A binding site on a β-sheet poses a problem of both shape and chemistry. In this bacterial DUF3224 domain-containing protein, the strands and nearby loops mix methionines and aromatic rings with charged side chains, so a binder must cover greasy surface without stranding polar groups away from water.

The target sequence is: MEVRGEFEISMKPAEPGDETFGDLILDKKYHGALTAVSRGRMLAFRTETEGSAGYTAMEQVSGTLDGRKGSFVLLHHGLMKAGTPVEWGVTVVPDSGTEELAGLSGEMQIFPVDGRHEYVLRYTIEP

The starting binder is a 117-residue nanobody: QVQLVESGGGLVQPGGSLRLSCAASRSLLEFLDVGWYRQAPGKERESVASHYFWGKPDYADSVKGRFTISRDNAKNTVYLQMNSLKPEDTAVYYCTTTDVLSFERSWGQGTQVTVSS

In silico complex, binder last:
Amino acid sequence: MEVRGEFEISMKPAEPGDETFGDLILDKKYHGALTAVSRGRMLAFRTETEGSAGYTAMEQVSGTLDGRKGSFVLLHHGLMKAGTPVEWGVTVVPDSGTEELAGLSGEMQIFPVDGRHEYVLRYTIEP
Amino acid sequence: QVQLVESGGGLVQPGGSLRLSCAASRSLLEFLDVGWYRQAPGKERESVASHYFWGKPDYADSVKGRFTISRDNAKNTVYLQMNSLKPEDTAVYYCTTTDVLSFERSWGQGTQVTVSS
Repeated sequence: MEVRGEFEISMKPAEPGDETFGDLILDKKYHGALTAVSRGRMLAFRTETEGSAGYTAMEQVSGTLDGRKGSFVLLHHGLMKAGTPVEWGVTVVPDSGTEELAGLSGEMQIFPVDGRHEYVLRYTIEP
Repeated sequence: QVQLVESGGGLVQPGGSLRLSCAASRSLLEFLDVGWYRQAPGKERESVASHYFWGKPDYADSVKGRFTISRDNAKNTVYLQMNSLKPEDTAVYYCTTTDVLSFERSWGQGTQVTVSS
């Protein structure tokens, strides 16, 4: 199954903590085949080399996917070297699906388009 | 993709000032790392200033104290204020953005800055 849509996002610093890492709260509103809200937490690190950085995030999504109600968790990770992505992924955490989304697995791609973010979610649901 | 258009370049005497602007196509600046690079004739493109979406600005040593990067999210615009300009600052200046969610990087077409007597 492959579905598309867009999302709105806000990012803000979490409460004061480790100054070595960016520590950010993410809130998203998904539109399209995935109609949901989410909250996540990102940890980010930048090196002294411009454009070399890494991040990870966990994001809990709650709403409706193709008419199925429930929640699931997305794991984000990414690495950049001098402005070029080296590794990047957004994956459904195994067995994180609830309710009608139990058995959900998949991967998401994210694209910036005209001041918005679009997503492509490729997923399966096992009985 | 974010479309970027630079403006504000030109000819200026040593010791003068210029303010570069970079207009972004949509309101994505709070999710973007933004920056300015420059490329002088015969040299590689180099980072000049960076403004991160969650941290303090960073500057190349050669411009610290003279250049200031800023952003105005309401206007979808990034600025580079360049003071105390030197002939060594002569270059094409490029605005760049990196989307921290997708890692897509976008570049403007550049604006020429020439510092000479």

All structures and binding outcomes here are computed predictions, not measurements. Numbering runs sequentially along each chain, without an antibody scheme. Mutations are always in the binder, and each variant is made from and compared with the running best, which it replaces only if it ranks better.

Q: The starting design has no reliable pose, so the contacts of its CDR1 residue D33 are unknown. What does the charge reversal D33R do?

A: The variant ranks better and becomes the running best. R33 forms a salt bridge with target E50, which the aspartate may have repelled.

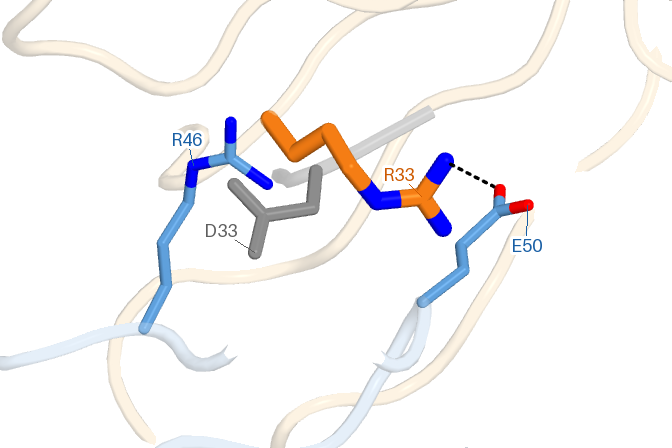
D33R is shown with target R46 and E50, with the old side chain gray, the new one orange and target residues blue. Only one of the repeated predictions is pictured each time, with dashes for its possible hydrogen bonds; the text counts only contacts that most of the models share.

Q: Binder R26 hydrogen-bonds to the backbone of target G115. In CDR3, L101 touches target F7 and I9, and F103 touches target Y55 and M80. How do R26P, L101F and F103L fare together?

A: They rank about the same and are dropped. P26 loses the hydrogen bond, F101 adds target L26, K28, H76 and I110, and L103 adds target G78 and P85. Gains and losses may cancel.

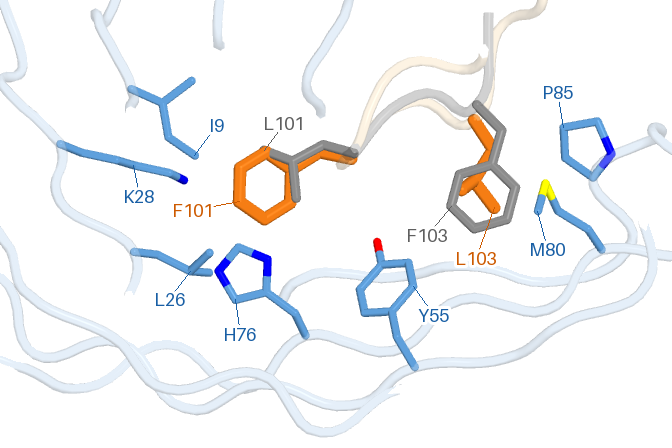
L101F and F103L are shown with target I9, L26, K28, Y55, H76, M80 and P85.

Q: Besides touching target F7 and I9, binder L101 makes a backbone hydrogen bond to target W88. What about L101F alone?

A: Predicted binding is essentially unchanged, so leucine stays. The ring reaches more of the sheet, but losing that hydrogen bond may offset the extra packing.

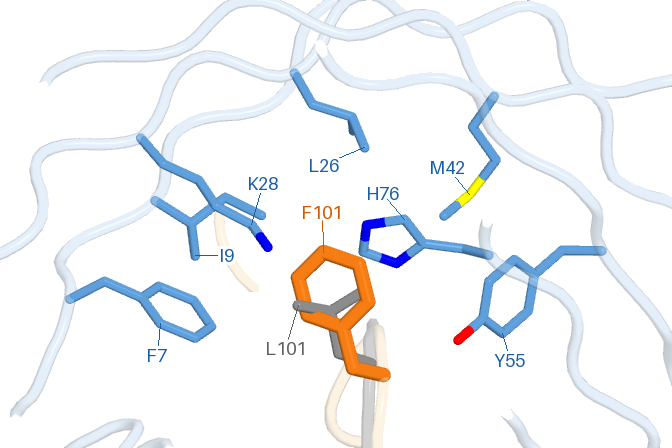
L101F is shown with target F7, I9, L26, K28, Y55 and H76.

Q: In CDR2, W54 lies against target F21, G22, A44, F45 and R46. What follows from W54Y?

A: The variant ranks worse and can no longer be placed with confidence. This patch probably needs the broad face of tryptophan's double ring.

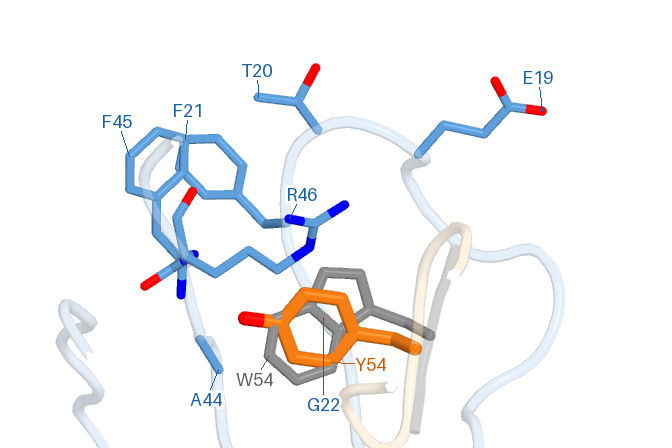
W54Y is shown with target F21, G22, A44, F45 and R46.

Q: Binder Y52 rests on target R46 and hydrogen-bonds to the backbone of target G51. How does Y52D compare?

A: It is predicted to bind worse, with no dependable pose. Although an acid could pair with arginine, it gives up the ring's packing and may be repelled by target E50.

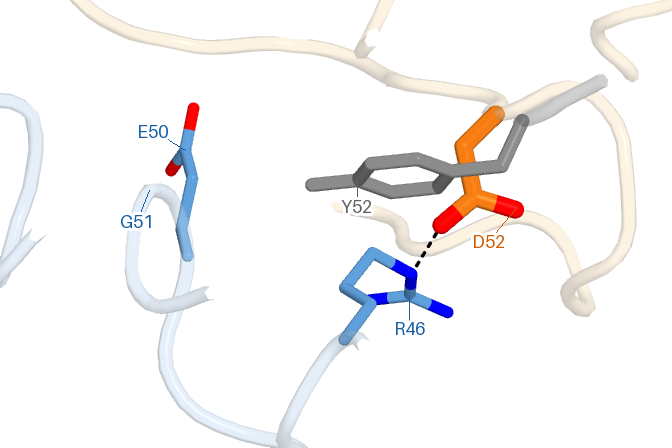
Y52D is shown with target R46, E50 and G51.

Q: In CDR3, V100 touches target M11 and M42. What is the effect of V100F?

A: It ranks worse. F100 adds target L24, and binder L101 reaches target H117, but binder L29 loses its backbone hydrogen bond with target M11, and binder E30 and D99 lose packing. The bulky ring may push its neighbors out of place.

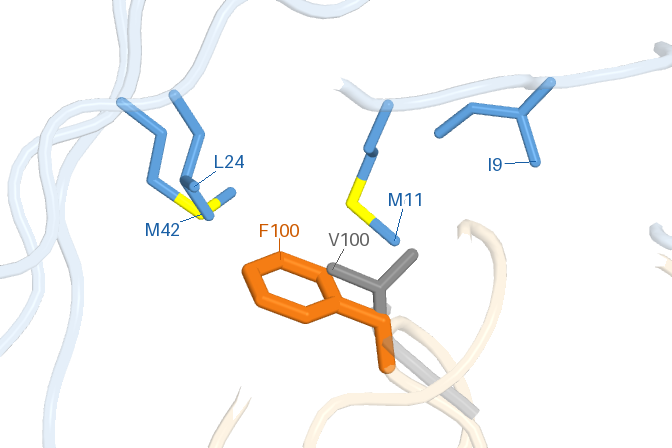
V100F is shown with target I9, M11, L24 and M42.

Q: Binder F103 sits against target Y55 and M80. What happens with F103M?

A: This variant is predicted to bind better and is carried forward. M103 keeps both contacts and adds target G78 and P85, perhaps because a flexible chain fits where a rigid ring cannot. Leucine reaches the same residues, but its effect is not separated from two other mutations.

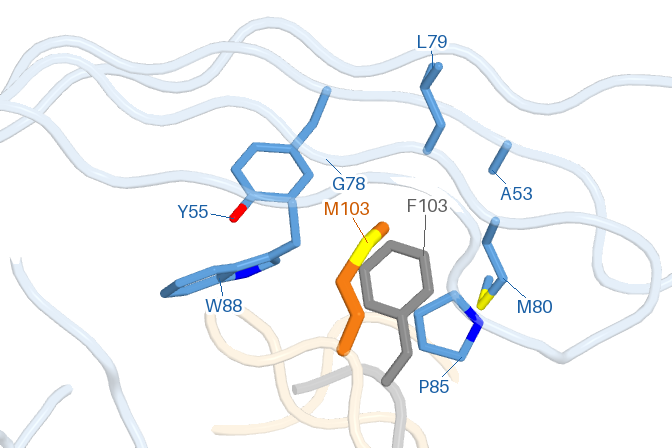
F103M is shown with target Y55, G78, M80 and P85.

Q: Binder L29 pairs backbones with target M11, binder W54 covers the patch around target F21, and binder L101 touches target I9 and I110. What do L29I, W54L and L101I do together?

A: The variant ranks far worse, and its pose becomes uncertain. Losing tryptophan is a plausible cause, given W54Y, but either β-branched isoleucine could also disturb backbone hydrogen bonds.

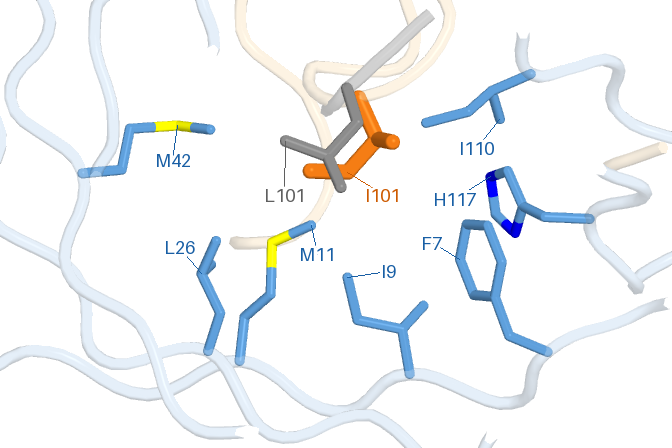
L101I is shown with target F7, I9, M11 and I110.

Q: In CDR2, F53 contacts target M11, K12, P13 and L24. How does F53W fare?

A: Predicted binding is worse. W53 keeps only target P13 and L24, and binder E30 loses contact with target H117, suggesting that the larger ring fits awkwardly.

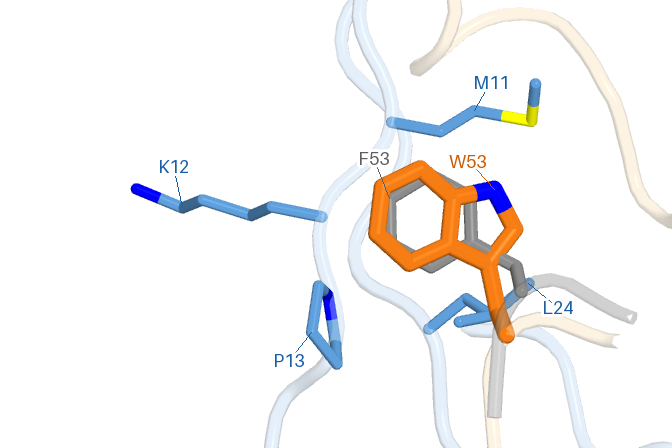
F53W is shown with target M11, K12, P13 and L24.

Q: Binder R33 forms a salt bridge with target E50. What does R33G do?

A: It ranks worse. Glycine makes no lasting contact, and binder E30 and F53 also lose packing. This suggests that arginine contributes in its own right, beyond removing the original acid.

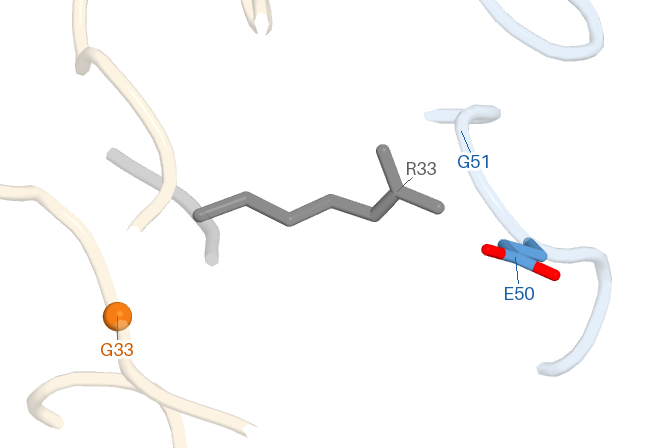
R33G is shown with target E50 and G51.

Q: In CDR3, D99 touches and hydrogen-bonds to target H117. What comes of D99S?

A: The variant is predicted to bind worse. Serine, shorter and uncharged, finds no stable partner on the target. Binder E30 takes up a hydrogen bond to target H117, apparently without making up the loss.

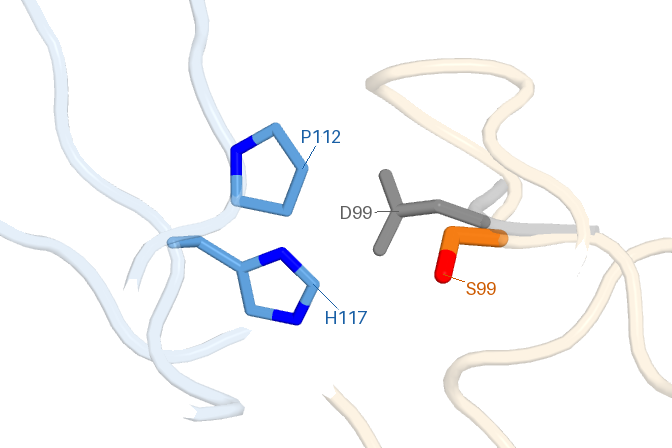
D99S is shown with target P112 and H117.

Q: With M103 in the binder, its W54 touches target L24 as well as the earlier patch. How does W54Y fare in this setting?

A: It ranks far worse, again without a trustworthy pose. The preference for tryptophan seems to survive the change in CDR3.

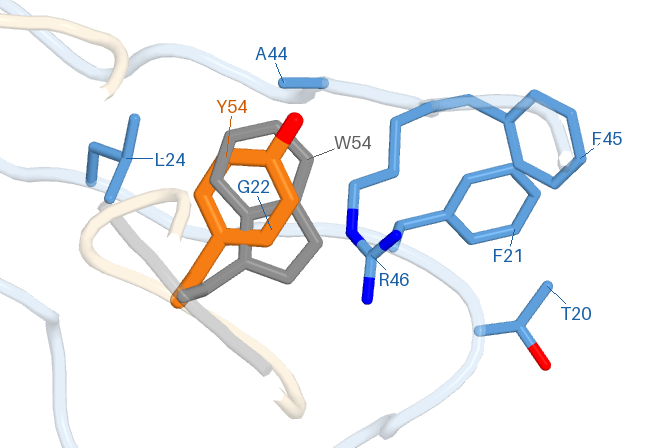
W54Y is shown with target F21, G22, L24, A44, F45 and R46.

Q: Binder D99 still engages target H117. What about D99H?

A: This ranks worse, although H99 keeps both the hydrogen bond and the packing. Binder E30 loses its contact with target H117, but the contacts explain little. Aspartate's charge or compact shape may matter.

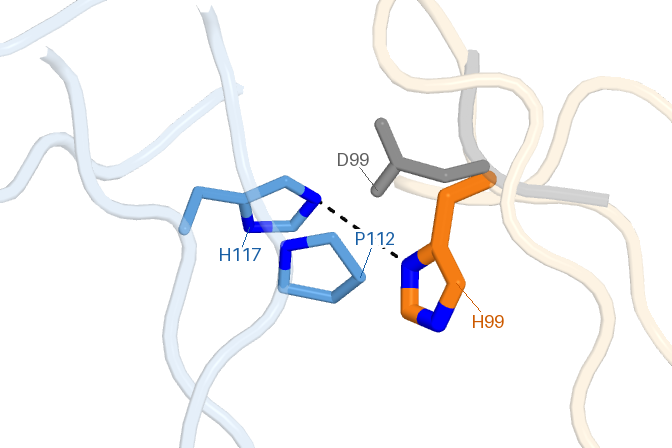
D99H is shown with target P112 and H117.

Q: In CDR1, L29 meets target M11 through a hydrogen bond between backbones. What does L29W change?

A: The variant ranks better and becomes the running best. W29 gives up that bond and lies against target M11 and P13, while binder F53 trades target K12 and P13 for target G22 and A44. Covering more nonpolar surface is the likely benefit.

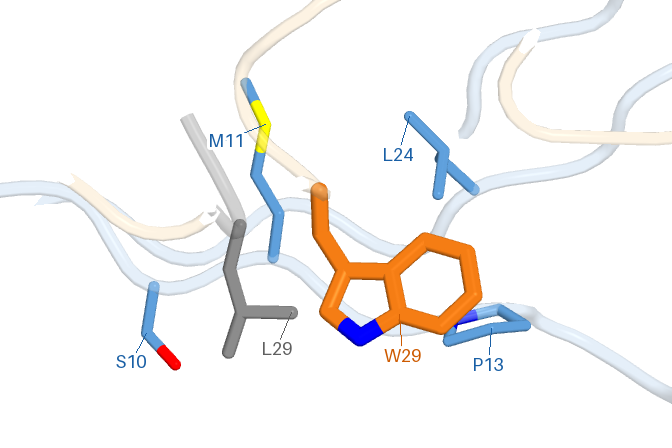
L29W is shown with target S10, M11, P13 and L24.

Q: Binder Y52 still touches target R46 and hydrogen-bonds to target G51. What happens when Y52F removes its hydroxyl?

A: The design is predicted to bind better, and the mutation is kept. F52 contacts target R46, G51 and A53, while binder D58 and T98 reach target E50 and M80, respectively, though some contacts elsewhere are lost. Taken with Y52D, this suggests that the ring matters more than a polar group.

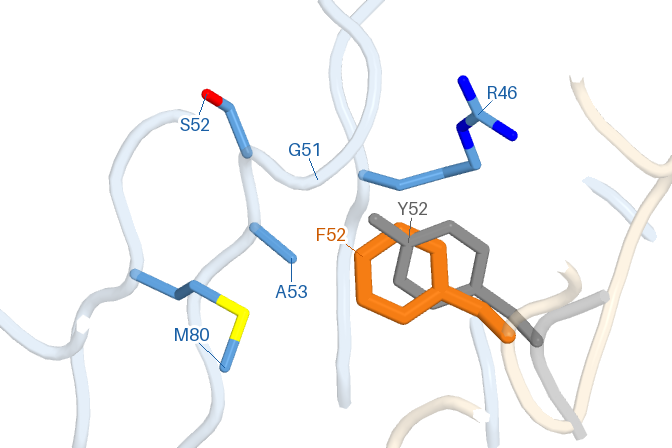
Y52F is shown with target R46, G51, A53 and M80.

Q: Binder L101 now sits among target F7, I9 and I110. How does L101E compare?

A: It ranks about level and is not kept. Glutamate retains those contacts and forms a salt bridge with target K28, but lies close to target E59. Attraction and repulsion may roughly balance.

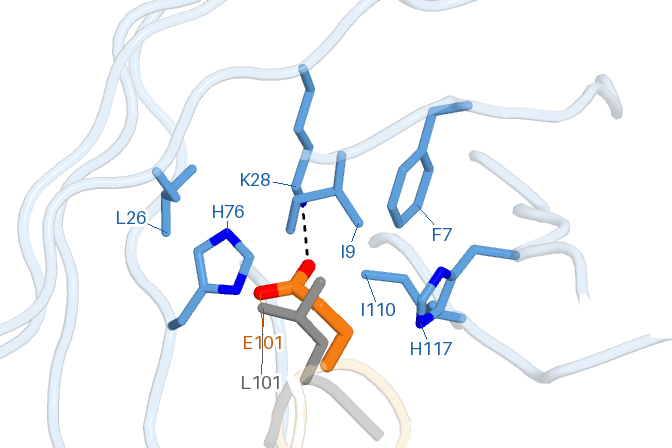
L101E is shown with target F7, I9, K28, I110 and H117.

Q: Binder D99 retains its hydrogen bond to target H117. What is the result of D99P?

A: The variant ranks worse. Proline holds no steady contact, and binder S102 and E104 lose their packing against target I110 and P112. Its rigid ring may distort the loop, in addition to removing the acid.

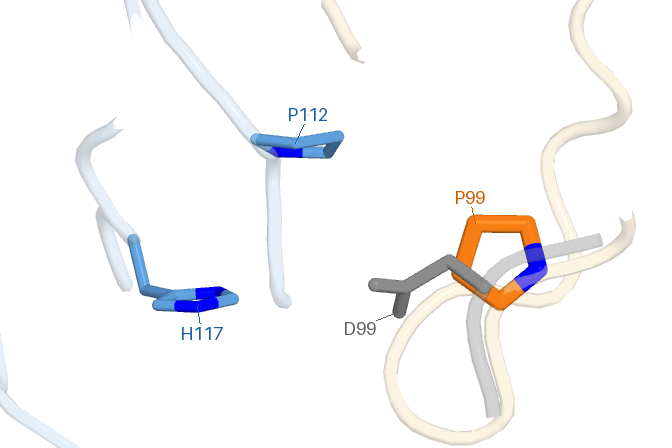
D99P is shown with target P112 and H117.

Q: Binder R26 contacts target G115 and H117, binder V100 touches target M11 and M42, and binder L101 touches target F7, I9 and I110. What do R26G, V100T and L101E do together?

A: The combination ranks better, and all three are kept. G26 only grazes target G115. T100 touches target M42 and Y55, with a backbone hydrogen bond to the latter. E101 pairs with target K28 and hydrogen-bonds to target H76, though target E59 remains close. The binder's framework also gains contacts with target P112 and D114. Since L101E alone is neutral, the gain probably involves one or both of the other mutations, but no single one can be credited.

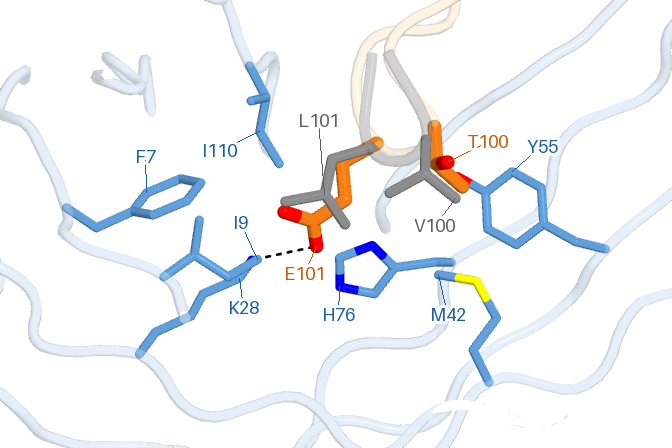
L101E and V100T are shown with target K28, M42, Y55, H76 and I110.

This last variant is the overall best, carrying R26G, L29W, D33R, Y52F, V100T, L101E and F103M. It ranks far better than the start and has a confidently predicted interface.

Its sequence is: QVQLVESGGGLVQPGGSLRLSCAASGSLWEFLRVGWYRQAPGKERESVASHFFWGKPDYADSVKGRFTISRDNAKNTVYLQMNSLKPEDTAVYYCTTTDTESMERSWGQGTQVTVSS

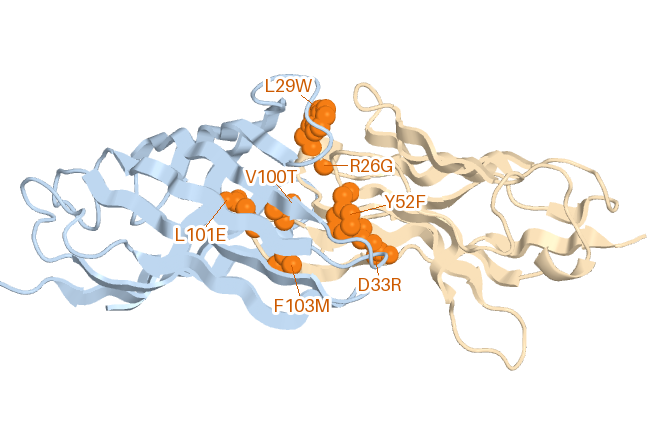
The final complex is shown with the target pale blue, the binder pale orange and the side chains that differ from the start as orange spheres.

The predictions favor a binder that lays aromatic side chains across the sheet: tryptophan at position 29 over target M11 and P13, phenylalanine at 52 beside target R46, phenylalanine at 53 against target L24, and especially tryptophan at 54 on the patch around target F21 and F45. A flexible methionine at binder position 103 suits the surface between target Y55 and P85.

Among polar contacts, they favor arginine at binder position 33 facing target E50, and aspartate at 99 facing target H117. Glutamate at binder position 101 can pair with target K28, but shows a predicted gain only alongside binder G26 and T100. The changes to avoid in the binder are shrinking W54, replacing D99, removing the R33 side chain, putting aspartate at 52, and placing a bulkier aromatic at 53 or 100.